User: The target is a six-bladed beta-propeller from Desulfurobacteriaceae.

Target sequence: MRSFLLLIFTLLAIFKADARAGEIEGNWKFPSDIAVSNGKLYVVDGLNNRIAVYDLYGDHLTDIKSDSPFGIFVHDGVLYVVSQKGKLTIMDETGNVEESLNLRGRPIDVVKLGGKLFITNGKRQTIDIYDLSGNLIKSIGGKGTAPGNFVGVFLESSSKDTLFVVDSVNARIQEFDKNGSFIRSFGKFGIEEGNLFRPKGVAYCGNGKLVVSDAITGSVQLFNIYGGFEDVIAEGLHYPTAVACYKGEVFVLEPLKNRVLTFKVQGVK

Starting nanobody, numbered sequentially along the chain: QLQLVESGGGLVQAGGSMRLSCAASRNFIPEFWGWHRQAPGKQRELVAKIEYGVPLYADSVKGRFTISRDNTKNTVYLQMNSLKVEDTAVYYCAAVQPGSYRLYWGQGTQVTVSS

This is the structural model for those sequences.
Amino acid sequence: MRSFLLLIFTLLAIFKADARAGEIEGNWKFPSDIAVSNGKLYVVDGLNNRIAVYDLYGDHLTDIKSDSPFGIFVHDGVLYVVSQKGKLTIMDETGNVEESLNLRGRPIDVVKLGGKLFITNGKRQTIDIYDLSGNLIKSIGGKGTAPGNFVGVFLESSSKDTLFVVDSVNARIQEFDKNGSFIRSFGKFGIEEGNLFRPKGVAYCGNGKLVVSDAITGSVQLFNIYGGFEDVIAEGLHYPTAVACYKGEVFVLEPLKNRVLTFKVQGVK
Amino acid sequence: QLQLVESGGGLVQAGGSMRLSCAASRNFIPEFWGWHRQAPGKQRELVAKIEYGVPLYADSVKGRFTISRDNTKNTVYLQMNSLKVEDTAVYYCAAVQPGSYRLYWGQGTQVTVSS
């Protein structure tokens, strides 16, 4: 499918400029997540029991020891790291552990929103909402195809007001408010532009922009916050998963190629 | 080498039914199975996917087509009911290998729906 699309655009290729800005490589084992904050790229290299840290020029700065990390959220120099073994570790940028909390199920990703921790749970197919002391406030979702339910709940991102969650097998992104109430979902099942087949990563990139990766079509696409398709950022990627935005660039993890690609994208922050 | 082999295609009258099968040449538990089709002069389009027992369908076939799998036979099926002339196409099965996420295609089977 994409090879025919590329052939069609060969005559007009000069107008679809390569937006690829760079590449950061590492010696990782199937990394699961990334975050970009304060000029640093954090790569969750859980099978090596570390978070590998790079500057945005690709230089390896340090490794933060962490027991089997899977998902990461970084805000104001604080790292929130979940393990599928049922732990949340809160640490500073140097890896000093400030708190360790027990989580139920099989945590996949974490976002801090509205003073609460939103944890996707692969075992229960839920979003588990904890206070900052580690008390479970409530659990939303459950296995299913209905709105607010999940099959293959995965990575998440947030604006200042709402949460966006990958619902991978259902081929959609679901949005929830700070209280865990379902707002909407988007994603028409398909492999054409604007459609989702097996999304794995989502990032809110400011200015009402969402970036979604699809691990099987090999695409990274730009949507507005209401799910309207806007552009194709990248195609032909090999199993793209986690995505992040930083200062006009989109970062895309390719875990099977041990690299993070970067793309300059108009309108993202 | 892993091969996906479709069967069950042929000629059918509009309004009729047909069942396609696709079997892997060896034991193979894919990440998911899919069916695609390509009509003359058109791009290949997605018809259906089944993953973890969850079927998803293109709008053009919802309510008429059913994807299923037999876990013991490494086989995926496409039951096509209420066939229309516009369903005429070469139908391809697809499967994604776990781990590498390599995509495998069958060689295709012709489905022709006559009015």

Advisor: All structures and binding outcomes here are computed predictions, not experimental measurements.

User: What does Y57I+Y101V do to the nanobody?

Advisor: Predicted affinity is much lower. In the starting design, Y101 in CDR3 hydrogen-bonds to target Y239 and rests against it and L256, while Y57 in CDR2 only grazes target F189. The mutant has no reliable pose, and either mutation could be responsible.

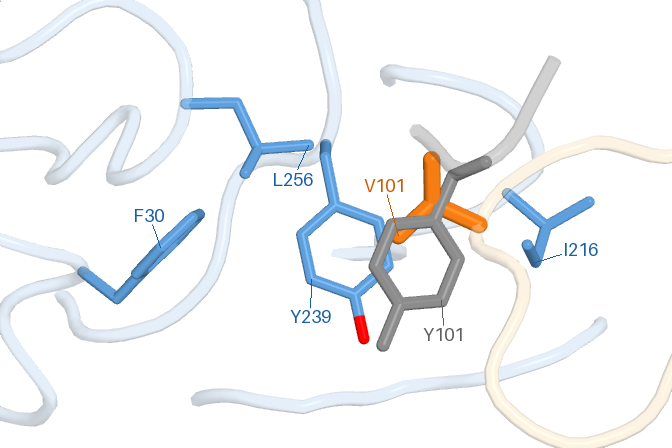
Y101V is shown near target Y239 and L256, with the old side chain gray, the new one orange and target residues blue. Dashes in these pictures mark polar contacts in a single prediction; the discussion ignores those that don't recur across predictions.

User: What about L56N?

Advisor: The modelled interaction gets far weaker. L56 in CDR2 lies against target N170 and F189, and with asparagine there, no convincing complex forms. A polar amide probably covers the F189 ring less well than leucine.

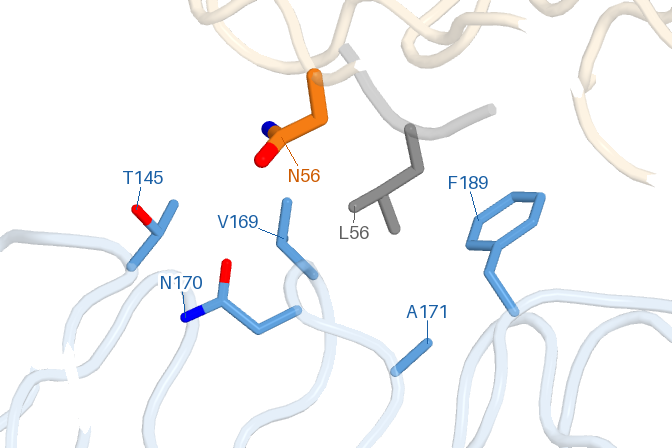
L56N is shown with target V169, N170 and F189.

User: And L56N+Y101G?

Advisor: This comes out far behind the starting design in the prediction. It removes both the leucine on target F189 and the tyrosine on target Y239, leaving the binder's placement uncertain. L56N already does that alone, so glycine's share is unclear.

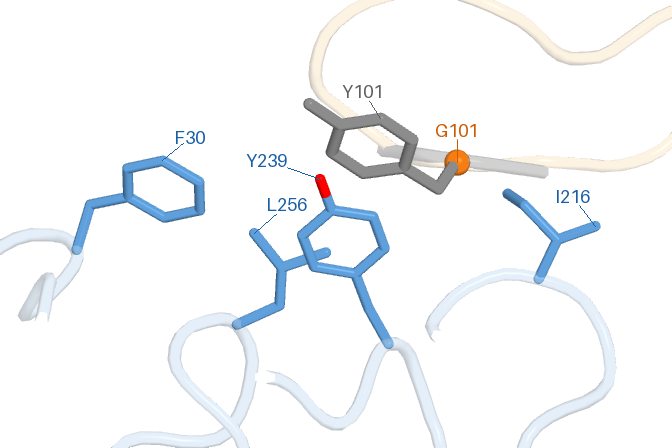
Y101G is overlaid on the earlier pose, near target Y239 and L256.

User: What does Y101G do by itself?

Advisor: It is predicted to destabilize the complex greatly, with no dependable pose left. Glycine has no side chain to offer target Y239 and L256, which suggests that this patch needs to be covered.

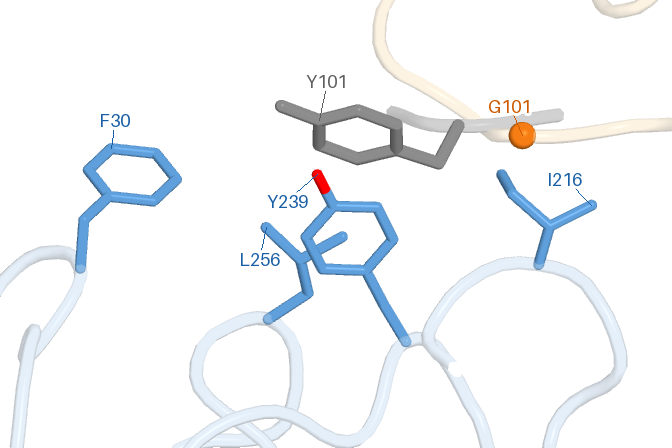
Y101G appears beside target I216, Y239 and L256.

User: How does E51Q+G99V fare?

Advisor: The modelled interface deteriorates sharply. E51 in CDR2 touches target V169 and forms a salt bridge with R198, while G99 in CDR3 just brushes target L256. The mutant cannot be placed reliably. Losing the charge is a plausible cause, though valine could also strain the loop.

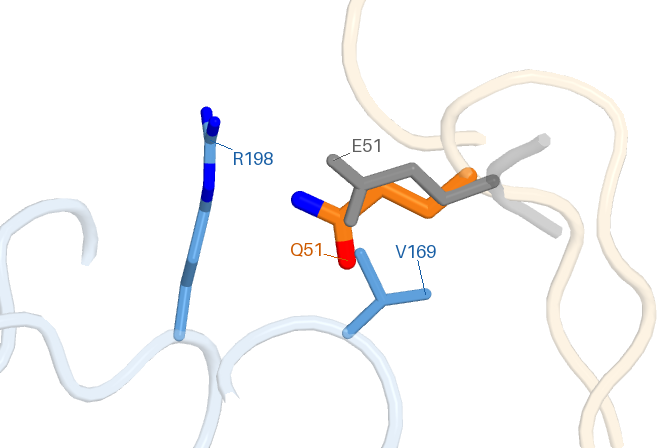
E51Q is shown with target V169 and R198.

User: What happens with E51I+L56M?

Advisor: Predicted affinity falls a long way, and no clear binding mode emerges. Isoleucine cannot make the salt bridge to target R198, and methionine changes the shape facing target N170 and F189. This again hints that E51 matters, without isolating it.

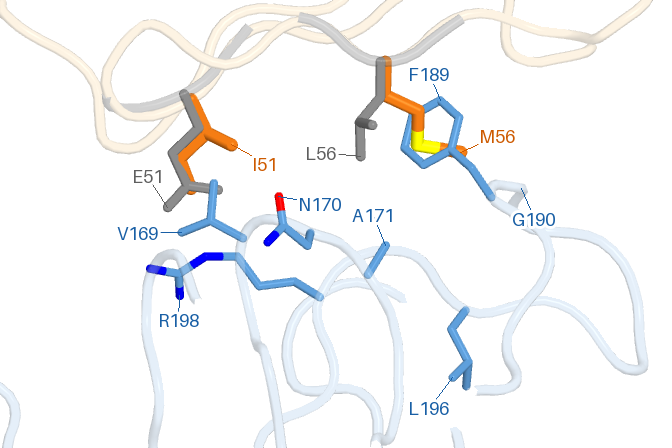
E51I+L56M is overlaid on the earlier pose, near target N170, F189 and R198.

User: And Y57F+A58V?

Advisor: The modelled interaction gets much stronger, and this design replaces the start as the incumbent. Both CDR2 residues originally just skim target F189. F57 still does, but V58 now sits against the ring. The added hydrophobic contact is a likely explanation, although losing the tyrosine hydroxyl may contribute.

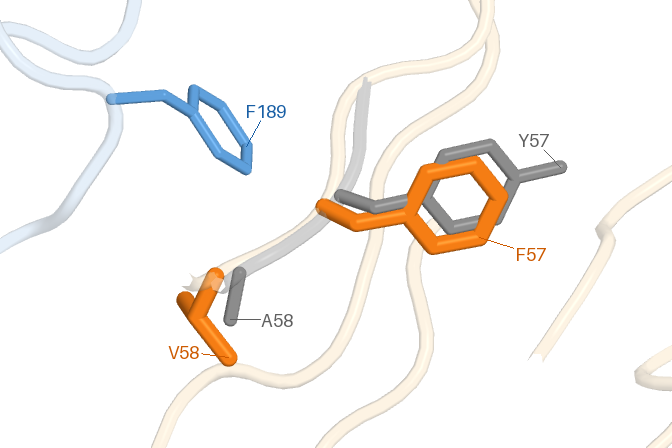
Y57F+A58V is shown beside target F189.

User: What does K49A+Y52R do to that incumbent?

Advisor: It falls far behind in the prediction. K49 in CDR2 lies along target F189 and F197 and hydrogen-bonds to the F197 backbone, despite the nearby positive charge of target R198. Binder Y52 leans on target V169. Alanine cannot reach as lysine does, and arginine brings a positive charge to position 52, so either could explain the absence of a settled pose.

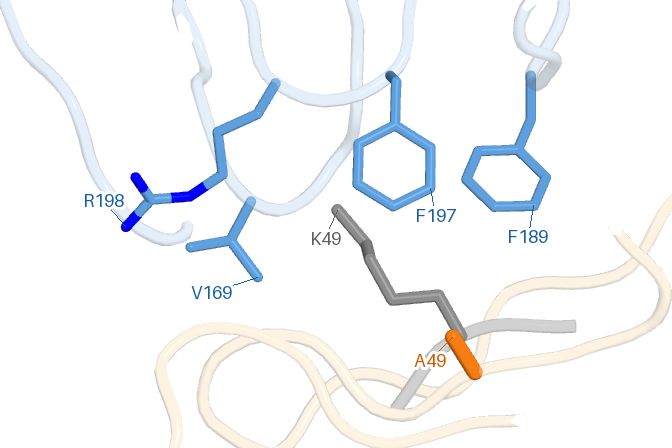
K49A is overlaid on the earlier pose, near target F189, F197 and R198.

User: How about F32L+L56N?

Advisor: Predicted affinity is lower than the incumbent's. F32 in CDR1 contacts target F197 and I216, whereas the smaller L32 reaches only F197. N56 stays on target F189 and trades packing against N170 for a hydrogen bond to the V169 backbone, which binder K49 now also bonds to. The new polar contacts apparently do not repay the lost packing.

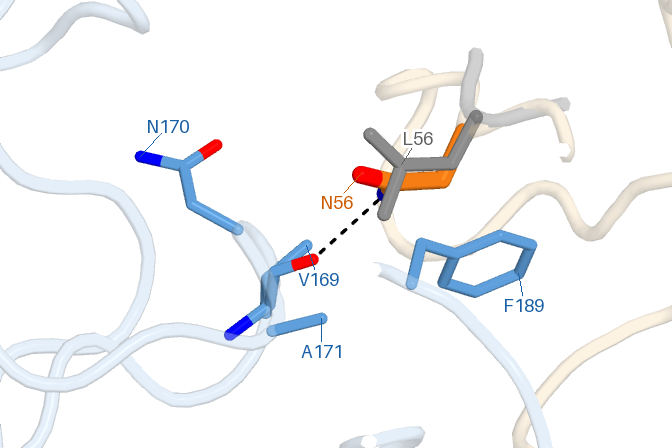
L56N is drawn among target V169, N170, A171 and F189.

User: What is the effect of Y101E?

Advisor: The modelled interface deteriorates severely. The incumbent's Y101 both touches and hydrogen-bonds to target Y239, while the glutamate design has no trustworthy pose. A carboxylate is probably a poor partner for this largely nonpolar patch.

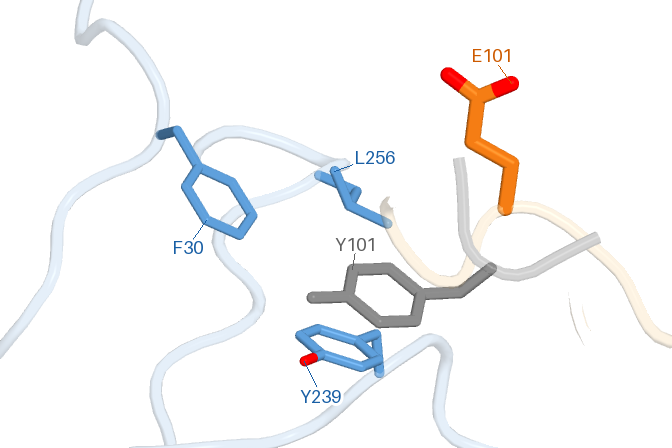
Y101E is overlaid on the earlier pose, near target Y239 and L256.

User: And Y52D+Y101L?

Advisor: This pair is predicted to stabilize the complex and is carried into the new incumbent. The pose shifts, and where Y52 leaned on target V169, D52 forms a salt bridge with target K143 and touches V151. L101 stays against target Y239 without the hydrogen bond. That suggests nonpolar bulk is enough at 101 in this setting, though neither mutation can take the credit alone.

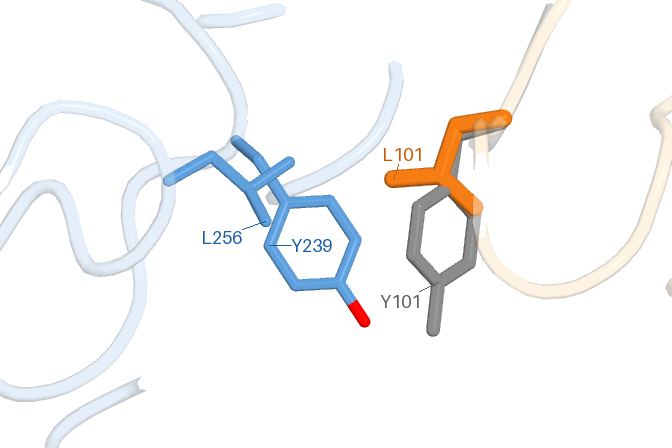
Y101L is shown near target Y239 and L256, with the old binder overlaid on the new pose.

User: What comes of L56I+R102A?

Advisor: The modelled interaction gets much weaker. I56 keeps target F189 but loses N170, and A102 in CDR3 gives up the arginine's contact with target M1. The binder also shifts, separating its D52 from target V151 and its V54 from target T145. Isoleucine's branching near the backbone may unsettle CDR2, but the two effects cannot be separated.

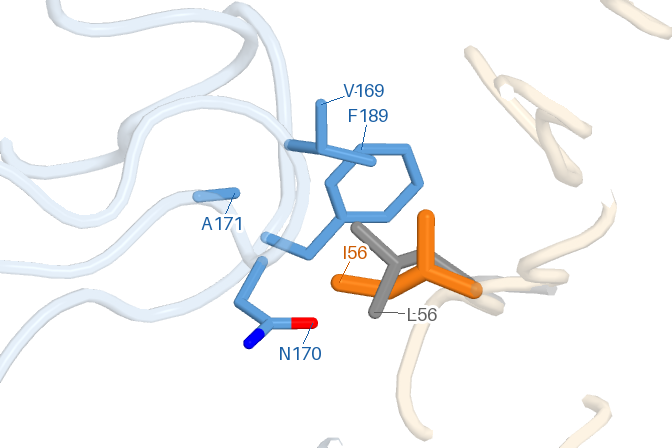
L56I is shown beside target N170 and F189.

User: What about K49W?

Advisor: Predicted affinity is far lower, with no well-defined pose. Lysine offers a slim chain to target F189 and F197 and an amine to the F197 backbone. A rigid indole probably cannot fit the same space or reproduce that hydrogen bond, even among aromatic neighbors.

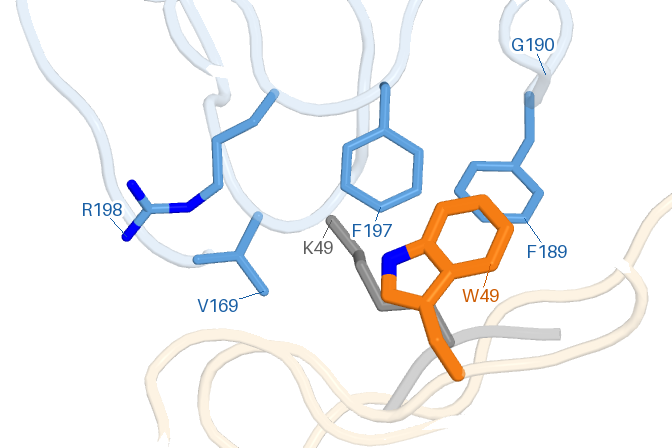
K49W is overlaid on the earlier pose, near target F189 and F197.

User: How does L56H+V58F do?

Advisor: It is predicted to destabilize the complex heavily. L56 and V58 both rest on target F189 in the incumbent, with L56 also meeting N170, and the mutant finds no convincing placement. Two rings may crowd this spot, or histidine may be too polar.

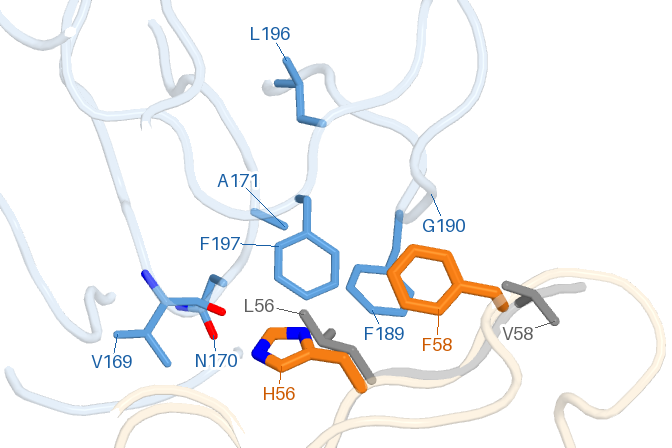
L56H+V58F is overlaid on the earlier pose, near target N170 and F189.

User: And E31L?

Advisor: The modelled interface improves, making this the incumbent. E31 in CDR1 forms a salt bridge with target R198, whereas L31 packs against that arginine. The pose shifts, and binder F32 now reaches R198 too. With binder E51 still pairing with the charge, covering the arginine's side chain may be worth more than another acid.

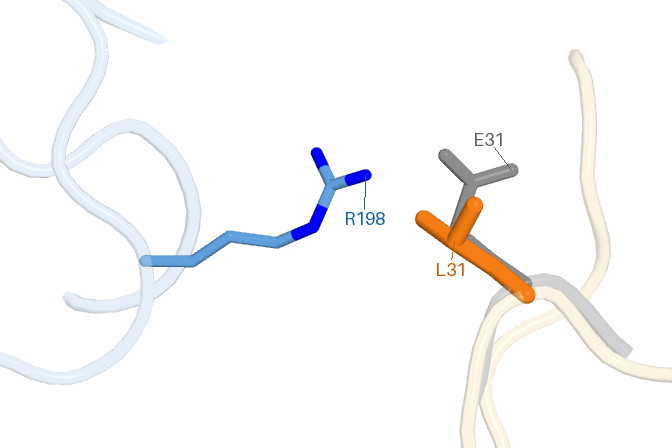
E31L is shown next to target R198.

User: What does K49A+F57Y give?

Advisor: It comes out far behind in the prediction and lacks a reliable pose. Alanine removes the lysine's packing against target F189 and F197 and its backbone hydrogen bond, while tyrosine restores a hydroxyl at the fringe of F189. Losing K49 is a likely cause, given the other designs that replace it, but F57Y may contribute.

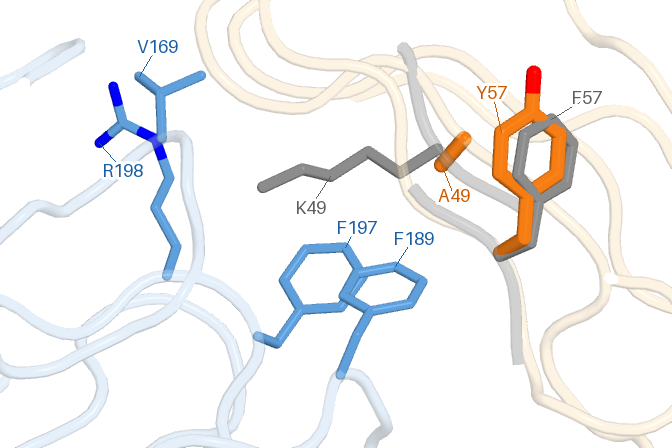
K49A+F57Y is overlaid on the earlier pose, near target F189, F197 and R198.

User: Which design is best overall?

Advisor: The incumbent carrying E31L+Y52D+Y57F+A58V+Y101L, which has a confidently modelled interface and much higher predicted affinity than the start.

Final sequence: QLQLVESGGGLVQAGGSMRLSCAASRNFIPLFWGWHRQAPGKQRELVAKIEDGVPLFVDSVKGRFTISRDNTKNTVYLQMNSLKVEDTAVYYCAAVQPGSLRLYWGQGTQVTVSS

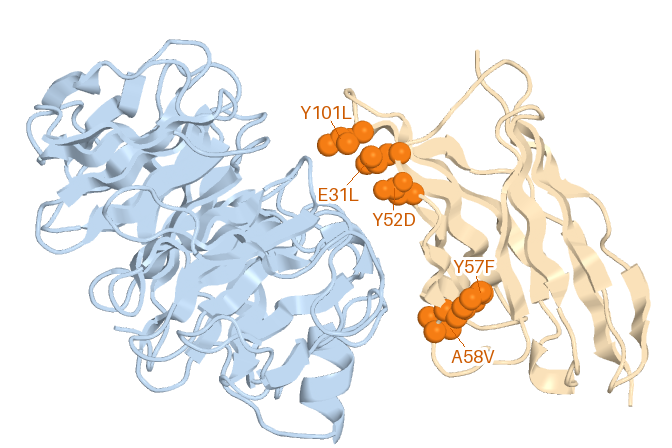
The whole final complex shows the target in pale blue, the binder in pale orange and the mutated side chains as orange spheres.

User: What does this target want from a binder?

Advisor: The predictions favor hydrophobic cover around target F189 and F197, supplied by binder F32, framework L46, L56 and V58, with K49 reaching the F197 backbone. They also favor leucine at 31 against target R198 and a sizeable uncharged residue, tyrosine or leucine, at 101 against target Y239. Around these, binder acids E51, D52 and D59 pair with target R198, K143 and K188 respectively. The roles of L46 and D59 rest on contacts alone, since neither is mutated.

The predictions disfavor glycine or glutamate at 101, tryptophan at 49 and asparagine at 56. More broadly, every design that replaces F32, K49, E51 or L56 comes out behind, though many of them carry a second mutation.